# Interface mutations in a minibinder against a plant autophagy-related protein

## The starting design and its placement

The starting design was a 93-residue minibinder with an extended N-terminal segment and a helical body, modelled against an autophagy-related protein from Pentapetalae.

Target sequence: MSTSSFKQEHDFEKRHAEAARIREKYPDRIPVIVEKAERSDIPNIDKKKYLVPADLTVGQFVYVIRKRIKLSAEKAIFIFVDNVLPPTGSLMSAIYDERKDEDGFLYVTYSGENTFG

Starting binder sequence: DPPPEYDWGLADRFSKKFRKAVRRALQLVKEEAPGYAEEFRRLVRELSLEDLELLRDLLEAFLKSFQFSPEQRRMIRTYIAILDEEIRRRRGQ

Folding the sequences together gives this model.
């Protein structure tokens, strides 16, 4: 269902080469593509590419996204990797090792909506 | 020297020491560890006032952005209370 605009705009070989170069030059960083979920009524993010410390937790990364989109304190935000909500305390490096794309980027979708009953 | 199209800045607000403290604090919540408050007090003693204020803001955001069990929510609120006490103590000095 979700289709990455970054993947649509850039062919696989270019994405793969970029991720490989970034990983070689910045081995302590995780290259992340952040995109808004379709049909979510949450503010757009102005920057799509992130280099995050390998030992950053998922919770801290969500805080980064909240600040980037200037989300008000009372609003909820959820992130998804492969349509799954990762645990708050997981390391971004662990998520990367398990869920990175074939092109070498970790794709993260954010939404103001979560699954509800 | 990082490529200009990548965001480095916001994540770099979190020092290695700070990130380690957050990771440990969250591990204690995940495990529902009985000594969590005592251990958290030890973690906060090693943080700067600026980092204490950042950690408090971060934990408030966690309560609004993630789902926790009632016990885990109580643990996080205890963390916030510990931070408030320590922040007041340092500002009063």
């Amino acid at each position: 269902m979700s289709t990455s605009s970054f993947k649509q705009e850039h062919d696989f070989e270019k994405r793969h080469a970029e991720a490989a170069r970034i990983r070689e030059k910045y081995p302590d960083r995780i290259p992340v593509i952040v995109e808004k979920a379709e049909r979510s009524d949450i503010p757009n993010i102005d920057k799509k590419k992130y280099l995050v410390p390998a030992d950053l937790t998922v919770g801290q990364f969500v805080y980064v996204i909240r600040k980037r989109i200037k989300l008000s304190a009372e609003k909820a935000i959820f992130i998804f990797v492969d349509n799954v909500l990762p645990p708050t305390g997981s390391l971004m490096s662990a998520i990367y090792d398990e869920r990175k794309d074939e092109d070498g980027f970790l794709y993260v979708t954010y939404s103001g909506e979560n699954t509800f009953g | 020297d990082p490529p200009p199209e990548y965001d480095w800045g916001l994540a770099d607000r979190f020092s290695k020491k700070f990130r380690k403290a957050v990771r440990r604090a969250l591990q204690l919540v995940k495990e529902e560890a009985p000594g969590y408050a005592e251990e958290f007090r030890r973690l906060v003693r090693e943080l700067s006032l600026e980092d204490l204020e950042l950690l408090r803001d971060l934990l408030e955001a966690f309560l609004k952005s993630f789902q926790f069990s009632p016990e885990q929510r109580r643990m996080i609120r205890t963390y916030i209370a510990i931070l408030d006490e320590e922040i007041r103590r340092r500002r009063g000095q």

All structures, and all effects on binding, were computational judgments drawn from a structure prediction model rather than measurements.

The N-terminal segment ran alongside a target strand. Binder Asp7 made backbone hydrogen bonds with target Lys49 and Leu51, while binder Tyr6 lay among target Ile22, Lys49, Tyr50, Leu51 and Phe105. The body of the binder covered the target helix spanning Val58 to Arg68, using Leu10, Phe14, helix 4 and Phe66. Binder helix 2 reached target loops around Asp55 and Thr88.

Each mutant was made from, and compared with, the best binder up to that point, termed the baseline.

## Helix 4 and the N-terminal segment

Mutating lysine 64 to tryptophan, in helix 4, left computed binding about the same. The lysine had rested against target Ala73. The tryptophan hydrogen bonded to the backbone of that residue, lay against target Glu74 and made a main-chain hydrogen bond with target Ile77. These additions brought no evident benefit, and the starting design remained the baseline.

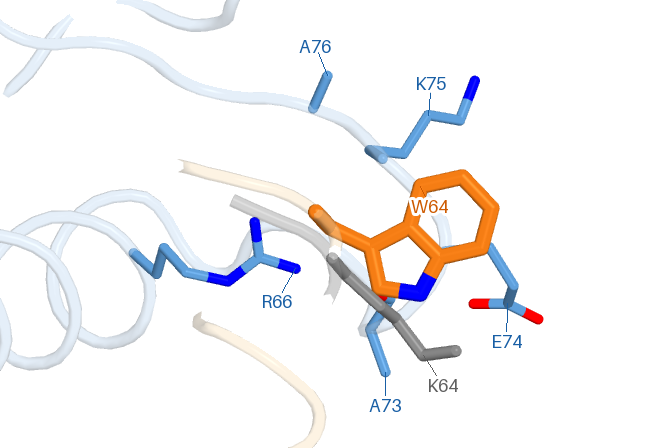
Lysine 64 (gray) to tryptophan (orange), with target Arg66 and Ala73 to Ala76 in blue. In every panel, a dashed line is a polar contact in that particular model; only those that persist from model to model count as bonds in the text.

Changing tryptophan 8 to serine, in the N-terminal segment, was expected to enhance affinity. The indole had contacted target Tyr26, Arg29 and Leu51, whereas the serine only grazed Arg29 and Leu51, and binder Glu5 no longer lay against target Lys49. Lost contacts do not explain a gain, although the bulky ring may have fitted awkwardly. Ser8 was carried forward.

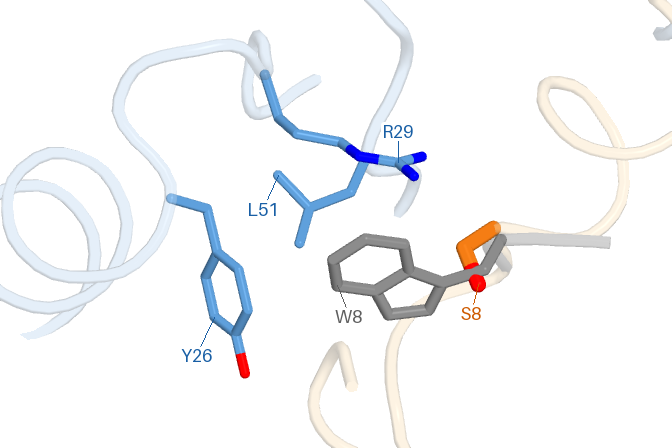
Tryptophan 8 to serine, beside target Tyr26, Arg29 and Leu51.

A double mutant, proline 4 to aspartate with lysine 64 to tyrosine, made no appreciable difference to predicted affinity. Position 4 kept its hydrogen bond to target Lys47, which came from the binder backbone, and binder Glu5 gained a salt bridge with target Lys49. In helix 4, the tyrosine met target Glu74, where the baseline lysine had met Ala73 as well. Neither mutation was retained.

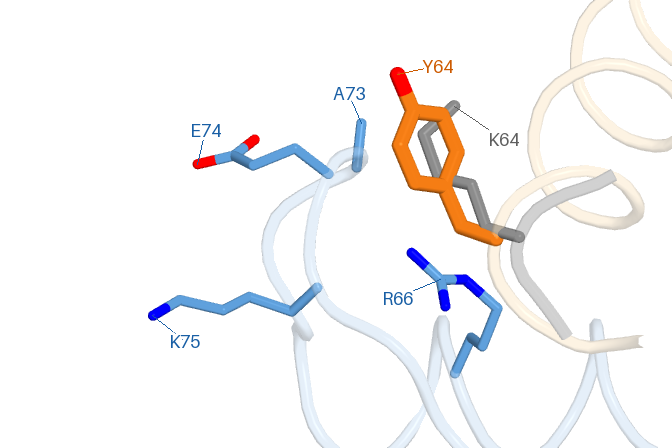
Lysine 64 to tyrosine, with target Arg66, Ala73, Glu74 and Lys75.

## The central target helix and its flanking loops

Computed binding held steady when aspartate 57 to glutamate was combined with phenylalanine 66 to methionine. The longer acid in helix 4 preserved the hydrogen bond to target Tyr63 and the salt bridge with target Lys67. In the following loop, the phenylalanine had covered target Val58, Gly59, Val62 and Thr88, but the methionine found no stable partner. The contacts do not show why this loss was tolerated, and the baseline was unchanged.

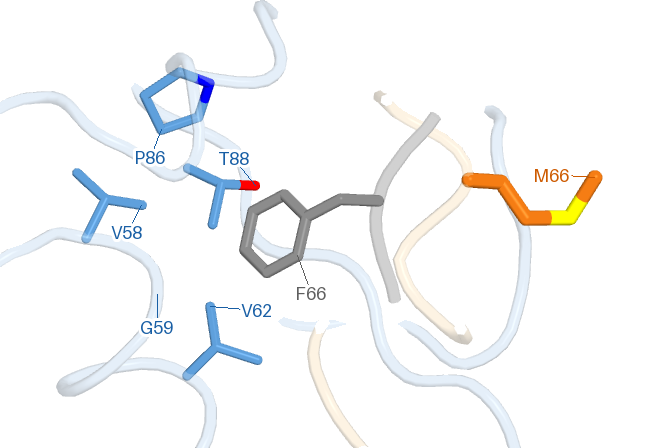
Phenylalanine 66 to methionine, with target Val58, Gly59, Val62 and Thr88.

With phenylalanine 14 to leucine, computed binding went down. From the loop between binder helices 1 and 2, the ring had spread across target Leu56, Gln60, Tyr63 and Val64. Leucine lost Tyr63 and only brushed the others. This largely nonpolar patch appeared to need the reach of the ring as well as its hydrophobicity, and Phe14 was kept.

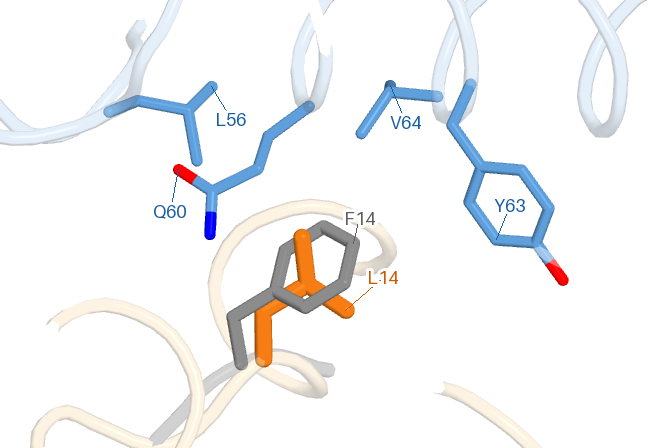
Phenylalanine 14 to leucine, facing target Leu56, Gln60, Tyr63 and Val64.

Pairing phenylalanine 62 to valine with serine 65 to aspartate, both in helix 4, raised computed binding. The valine largely withdrew from target Gly59 and Thr88, on which the ring had rested. The aspartate kept the serine's contact with target Ile77, including the hydrogen bond to its backbone, and added packing against target Val62 and a salt bridge with target Arg66. Binder Ala61 also came against that arginine. Charge pairing was a plausible source of the gain, but this mutant could not separate the two mutations. Both entered the baseline.

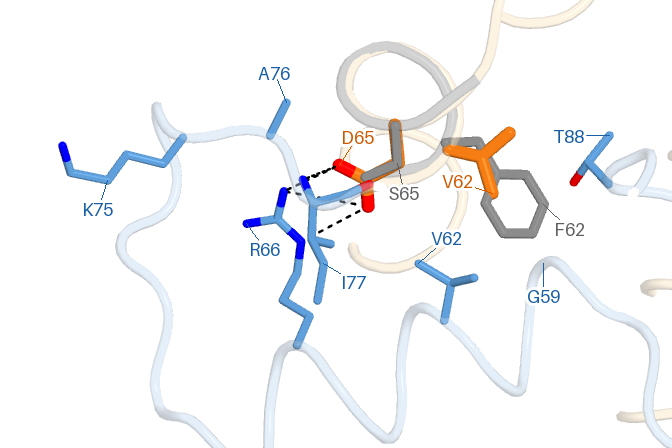
Serine 65 to aspartate and phenylalanine 62 to valine, with target Gly59, Val62, Arg66, Ile77 and Thr88.

Arginine 23 to aspartate, together with phenylalanine 66 to isoleucine, was expected to reduce affinity sharply. In helix 2, the long arginine had lain along target Thr57 and Leu91, while the short aspartate instead hydrogen bonded to target Gln60. The isoleucine kept target Thr88 but gave up Val58, Gly59 and Val62. Binder Leu26 and Phe68 also lost contact with target Gly89 and Thr88, respectively. Packing seemed to loosen across this region, though neither mutation could be blamed alone, and both were discarded.

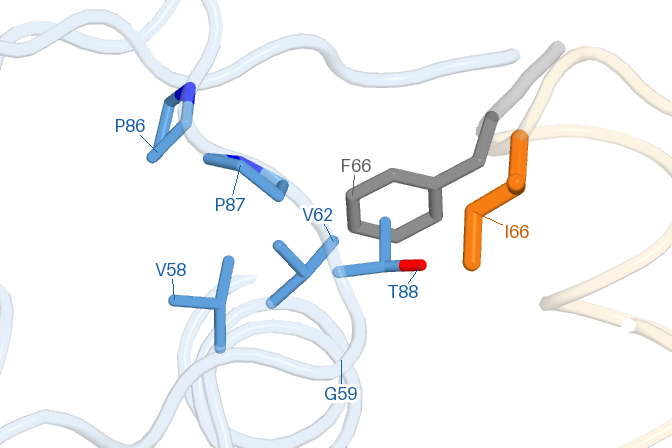
Phenylalanine 66 to isoleucine, with target Val58, Gly59, Val62 and Pro86 to Thr88.

## The N-terminal segment and the surroundings of target Arg66

Proline 3 to isoleucine had little effect on predicted affinity. The proline had sat against target Ile22 and Tyr26, whereas the isoleucine made no lasting contact. Backbone hydrogen bonds from binder Asp1, Pro4 and Asp7 to the target also disappeared. The exact placement of the binder's tip therefore seemed to matter little, and the mutation was not adopted.

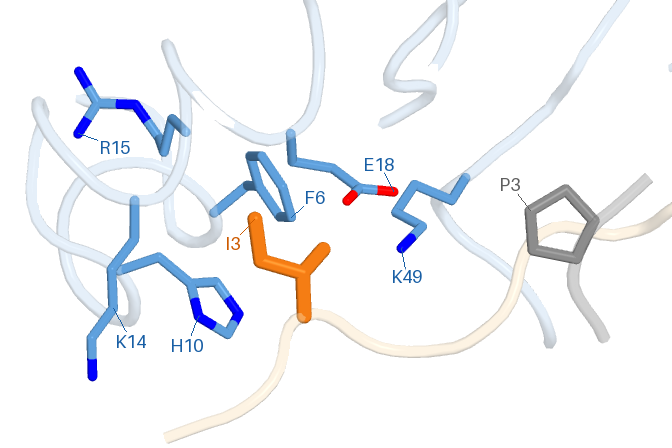
Proline 3 to isoleucine, with the old binder superimposed on the new pose and target Phe6, His10, Lys14, Arg15, Glu18 and Lys49 drawn.

Computed binding fell on mutation of aspartate 65 to asparagine. The amide, close to the acid in size, preserved the packing with target Val62 and Ile77 and the hydrogen bond to the Ile77 backbone. It lost the salt bridge with target Arg66, and binder Ala61 lost contact with that residue too. The comparison suggested that the negative charge itself contributed, and Asp65 stayed.

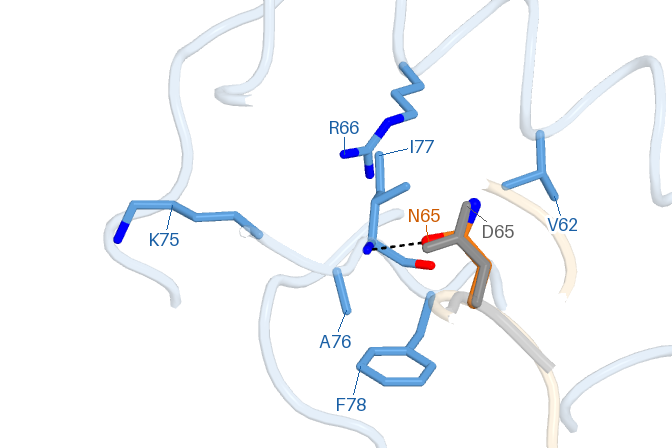
Aspartate 65 to asparagine, near target Val62, Arg66 and Ile77.

The tyrosine 6 to tryptophan mutant was predicted to bind about as well as the baseline. The indole occupied the same largely hydrophobic pocket, kept a hydrogen bond to target Glu18 and extended to target Pro31. Meanwhile, binder Pro3 left target Ile22 and Tyr26, and binder Pro2 moved against the latter. The pocket apparently accepted either aromatic residue, and Tyr6 was retained.

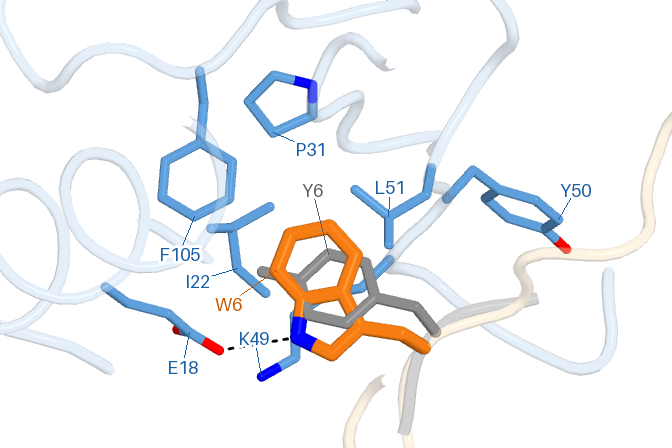
Tyrosine 6 to tryptophan, among target Glu18, Ile22, Pro31, Lys49, Tyr50, Leu51 and Phe105.

Lysine 64 to tryptophan, introduced into the current baseline, lowered computed binding. Here the lysine ran along the target loop from Ala73 to Ala76, of which the tryptophan reached only Glu74 and Ala76. The same mutation had been neutral in the starting design, so the intervening changes, perhaps those nearby in helix 4, may have left the site less suited to a large rigid ring. Lys64 was kept.

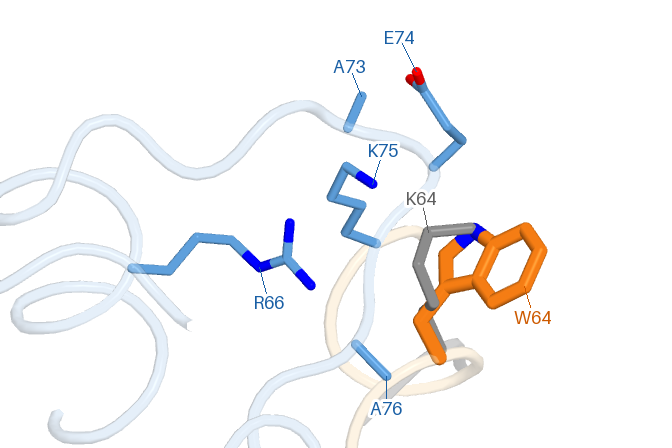
Lysine 64 to tryptophan, alongside target Arg66 and Ala73 to Ala76.

Predicted affinity was essentially unaltered by proline 4 to glutamine. As with aspartate at this position, the backbone hydrogen bond to target Lys47 persisted and binder Glu5 gained a salt bridge with target Lys49. Side-chain identity seemed unimportant here, and the baseline stood.

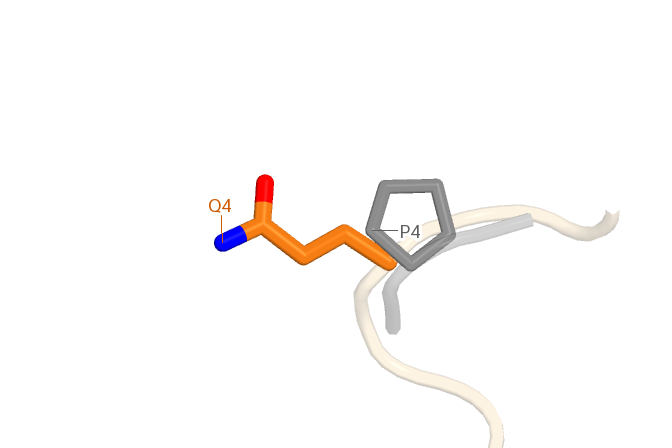
Proline 4 to glutamine, with no target residue near enough to be drawn.

## Target loops and the surface between them

Computed binding went up with arginine 23 to phenylalanine, in helix 2. Old and new side chains contacted the same target residues, Thr57 and Leu91, so no new partner accounted for the gain. A nonpolar ring probably suited the leucine and the threonine methyl group better than a flexible, charged chain did. Phe23 became part of the baseline.

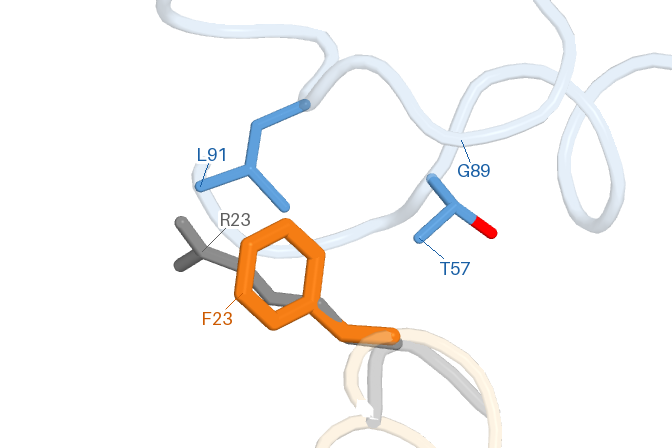
Arginine 23 to phenylalanine, with target Thr57, Gly89 and Leu91.

Serine 8 to threonine was expected to leave affinity much as it was. With its extra methyl group, threonine settled against target Leu51, which serine had only skimmed. Either small hydroxyl-bearing residue appeared acceptable, and Ser8 remained.

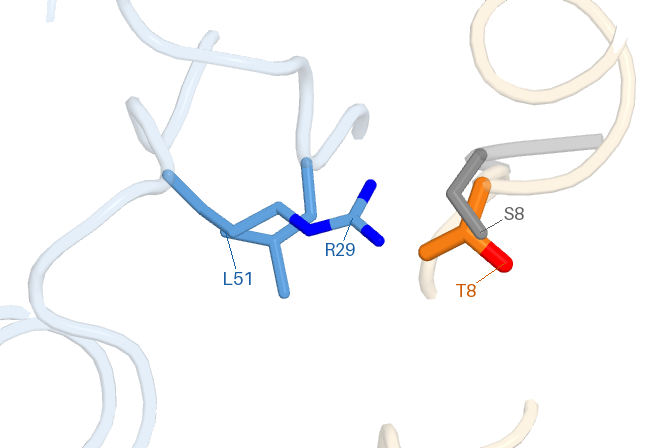
Serine 8 to threonine, beside target Arg29 and Leu51.

In helix 1, alanine 11 to lysine produced no clear shift in computed binding. The alanine had made only glancing contact with target Val52, Pro53, Leu56 and Val64. The lysine formed a salt bridge with target Asp28 but also lay against the positively charged target Arg29, which lost its salt bridge with binder Asp12. These electrostatic effects may have cancelled, and the mutation was set aside.

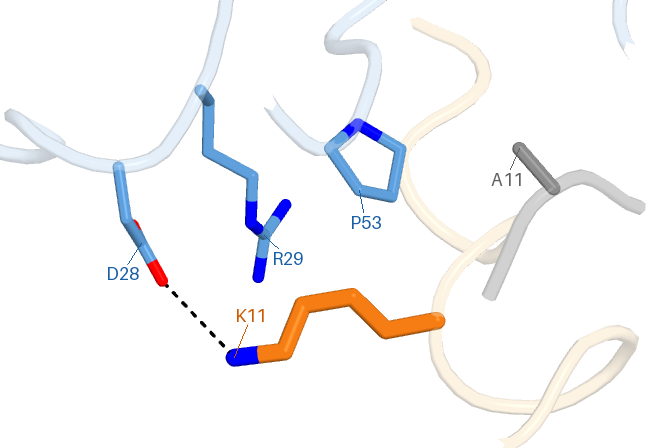
Alanine 11 to lysine, with the old binder superimposed on the new pose and target Asp28, Arg29 and Pro53 drawn.

Combining phenylalanine 14 to leucine with aspartate 65 to tryptophan sent computed binding far down. Leucine again made only slight contact with the patch that the ring had covered. The tryptophan lay against target Val62, Arg66, Ala76 and Ile77, but without the aspartate's salt bridge or its hydrogen bond to the target backbone. Earlier single mutants suggested that both positions contributed, in unknown shares. Neither mutation was kept.

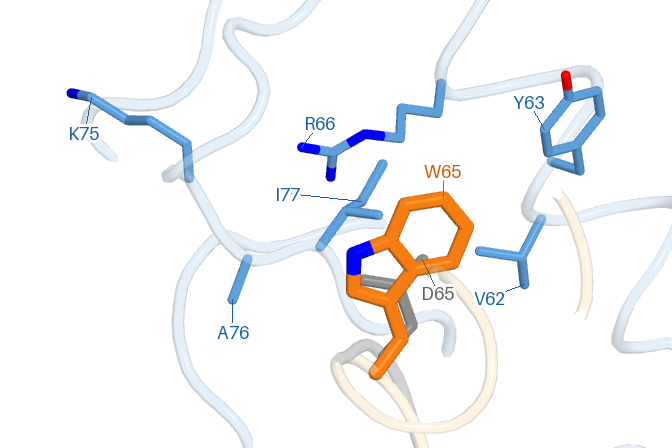
Aspartate 65 to tryptophan, with target Val62, Arg66, Ala76 and Ile77.

Leucine 26 to arginine, in helix 2, was expected to reduce affinity greatly. The leucine had fitted against target Thr88 and Gly89, and the arginine retained only Gly89. Farther away, binder Leu10 changed partners and binder Asp12 lost its salt bridge with target Arg29. A long, charged side chain with no compensating partner may have disturbed how the binder was seated. Leu26 stayed in place.

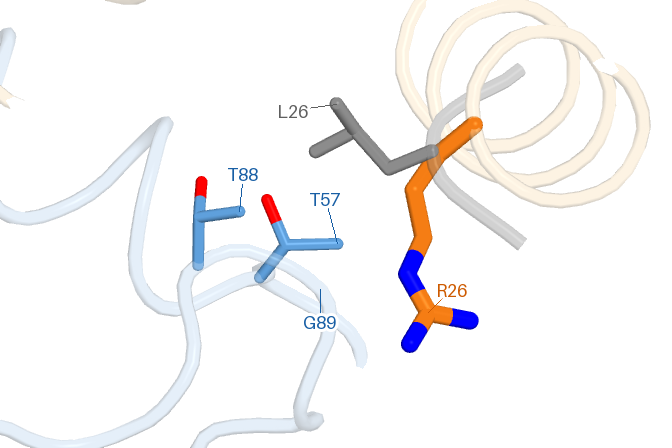
Leucine 26 to arginine, with target Thr57, Thr88 and Gly89.

Mutation of lysine 64 to leucine left predicted affinity near that of the baseline. The leucine gave up the packing and hydrogen bond with target Ala73 but still followed target Glu74, Lys75 and Ala76. A positive charge thus seemed dispensable here, although the mutation was not carried forward.

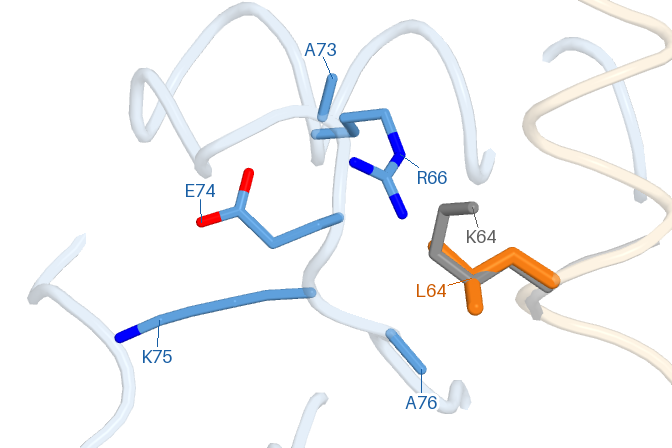
Lysine 64 to leucine, with target Arg66 and Ala73 to Ala76.

## The interface as a whole

The best design carried tryptophan 8 to serine, arginine 23 to phenylalanine, phenylalanine 62 to valine and serine 65 to aspartate. Its computed binding was far better than that of the starting design, and its interface was predicted with confidence.

Final binder sequence: DPPPEYDSGLADRFSKKFRKAVFRALQLVKEEAPGYAEEFRRLVRELSLEDLELLRDLLEAVLKDFQFSPEQRRMIRTYIAILDEEIRRRRGQ

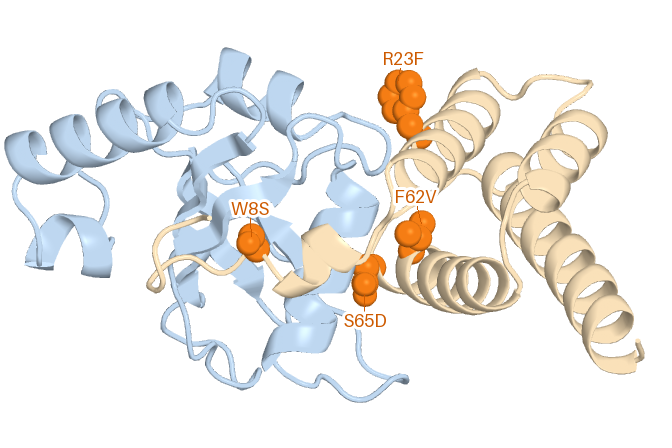
The final complex, with the target in pale blue, the binder in pale orange and side chains that differ from the starting design as orange spheres.

The predictions favored a binder that laid nonpolar side chains over the central target helix and its neighboring loops. These were a phenylalanine at position 14 against target Leu56, Gln60, Tyr63 and Val64, another at 23 against target Thr57 and Leu91, and a leucine at 26 against target Thr88 and Gly89. They also favored an aspartate at 65 to pair with target Arg66. Along the target strand, tyrosine or tryptophan served at binder position 6, and a small residue was preferred at 8. Binder Asp7 and an acid at 57 supplied further polar contacts, whose worth was not isolated. Positions 3, 4 and 11 tolerated the changes tried, while the effects of positions 62 and 66 were seen only in double mutants.

The predictions argued against shortening Phe14 to leucine, removing the charge at 65, placing arginine at 26, or using tryptophan at 8. Tryptophan at 64 was also disfavored in a binder already carrying Ser8, Val62 and Asp65.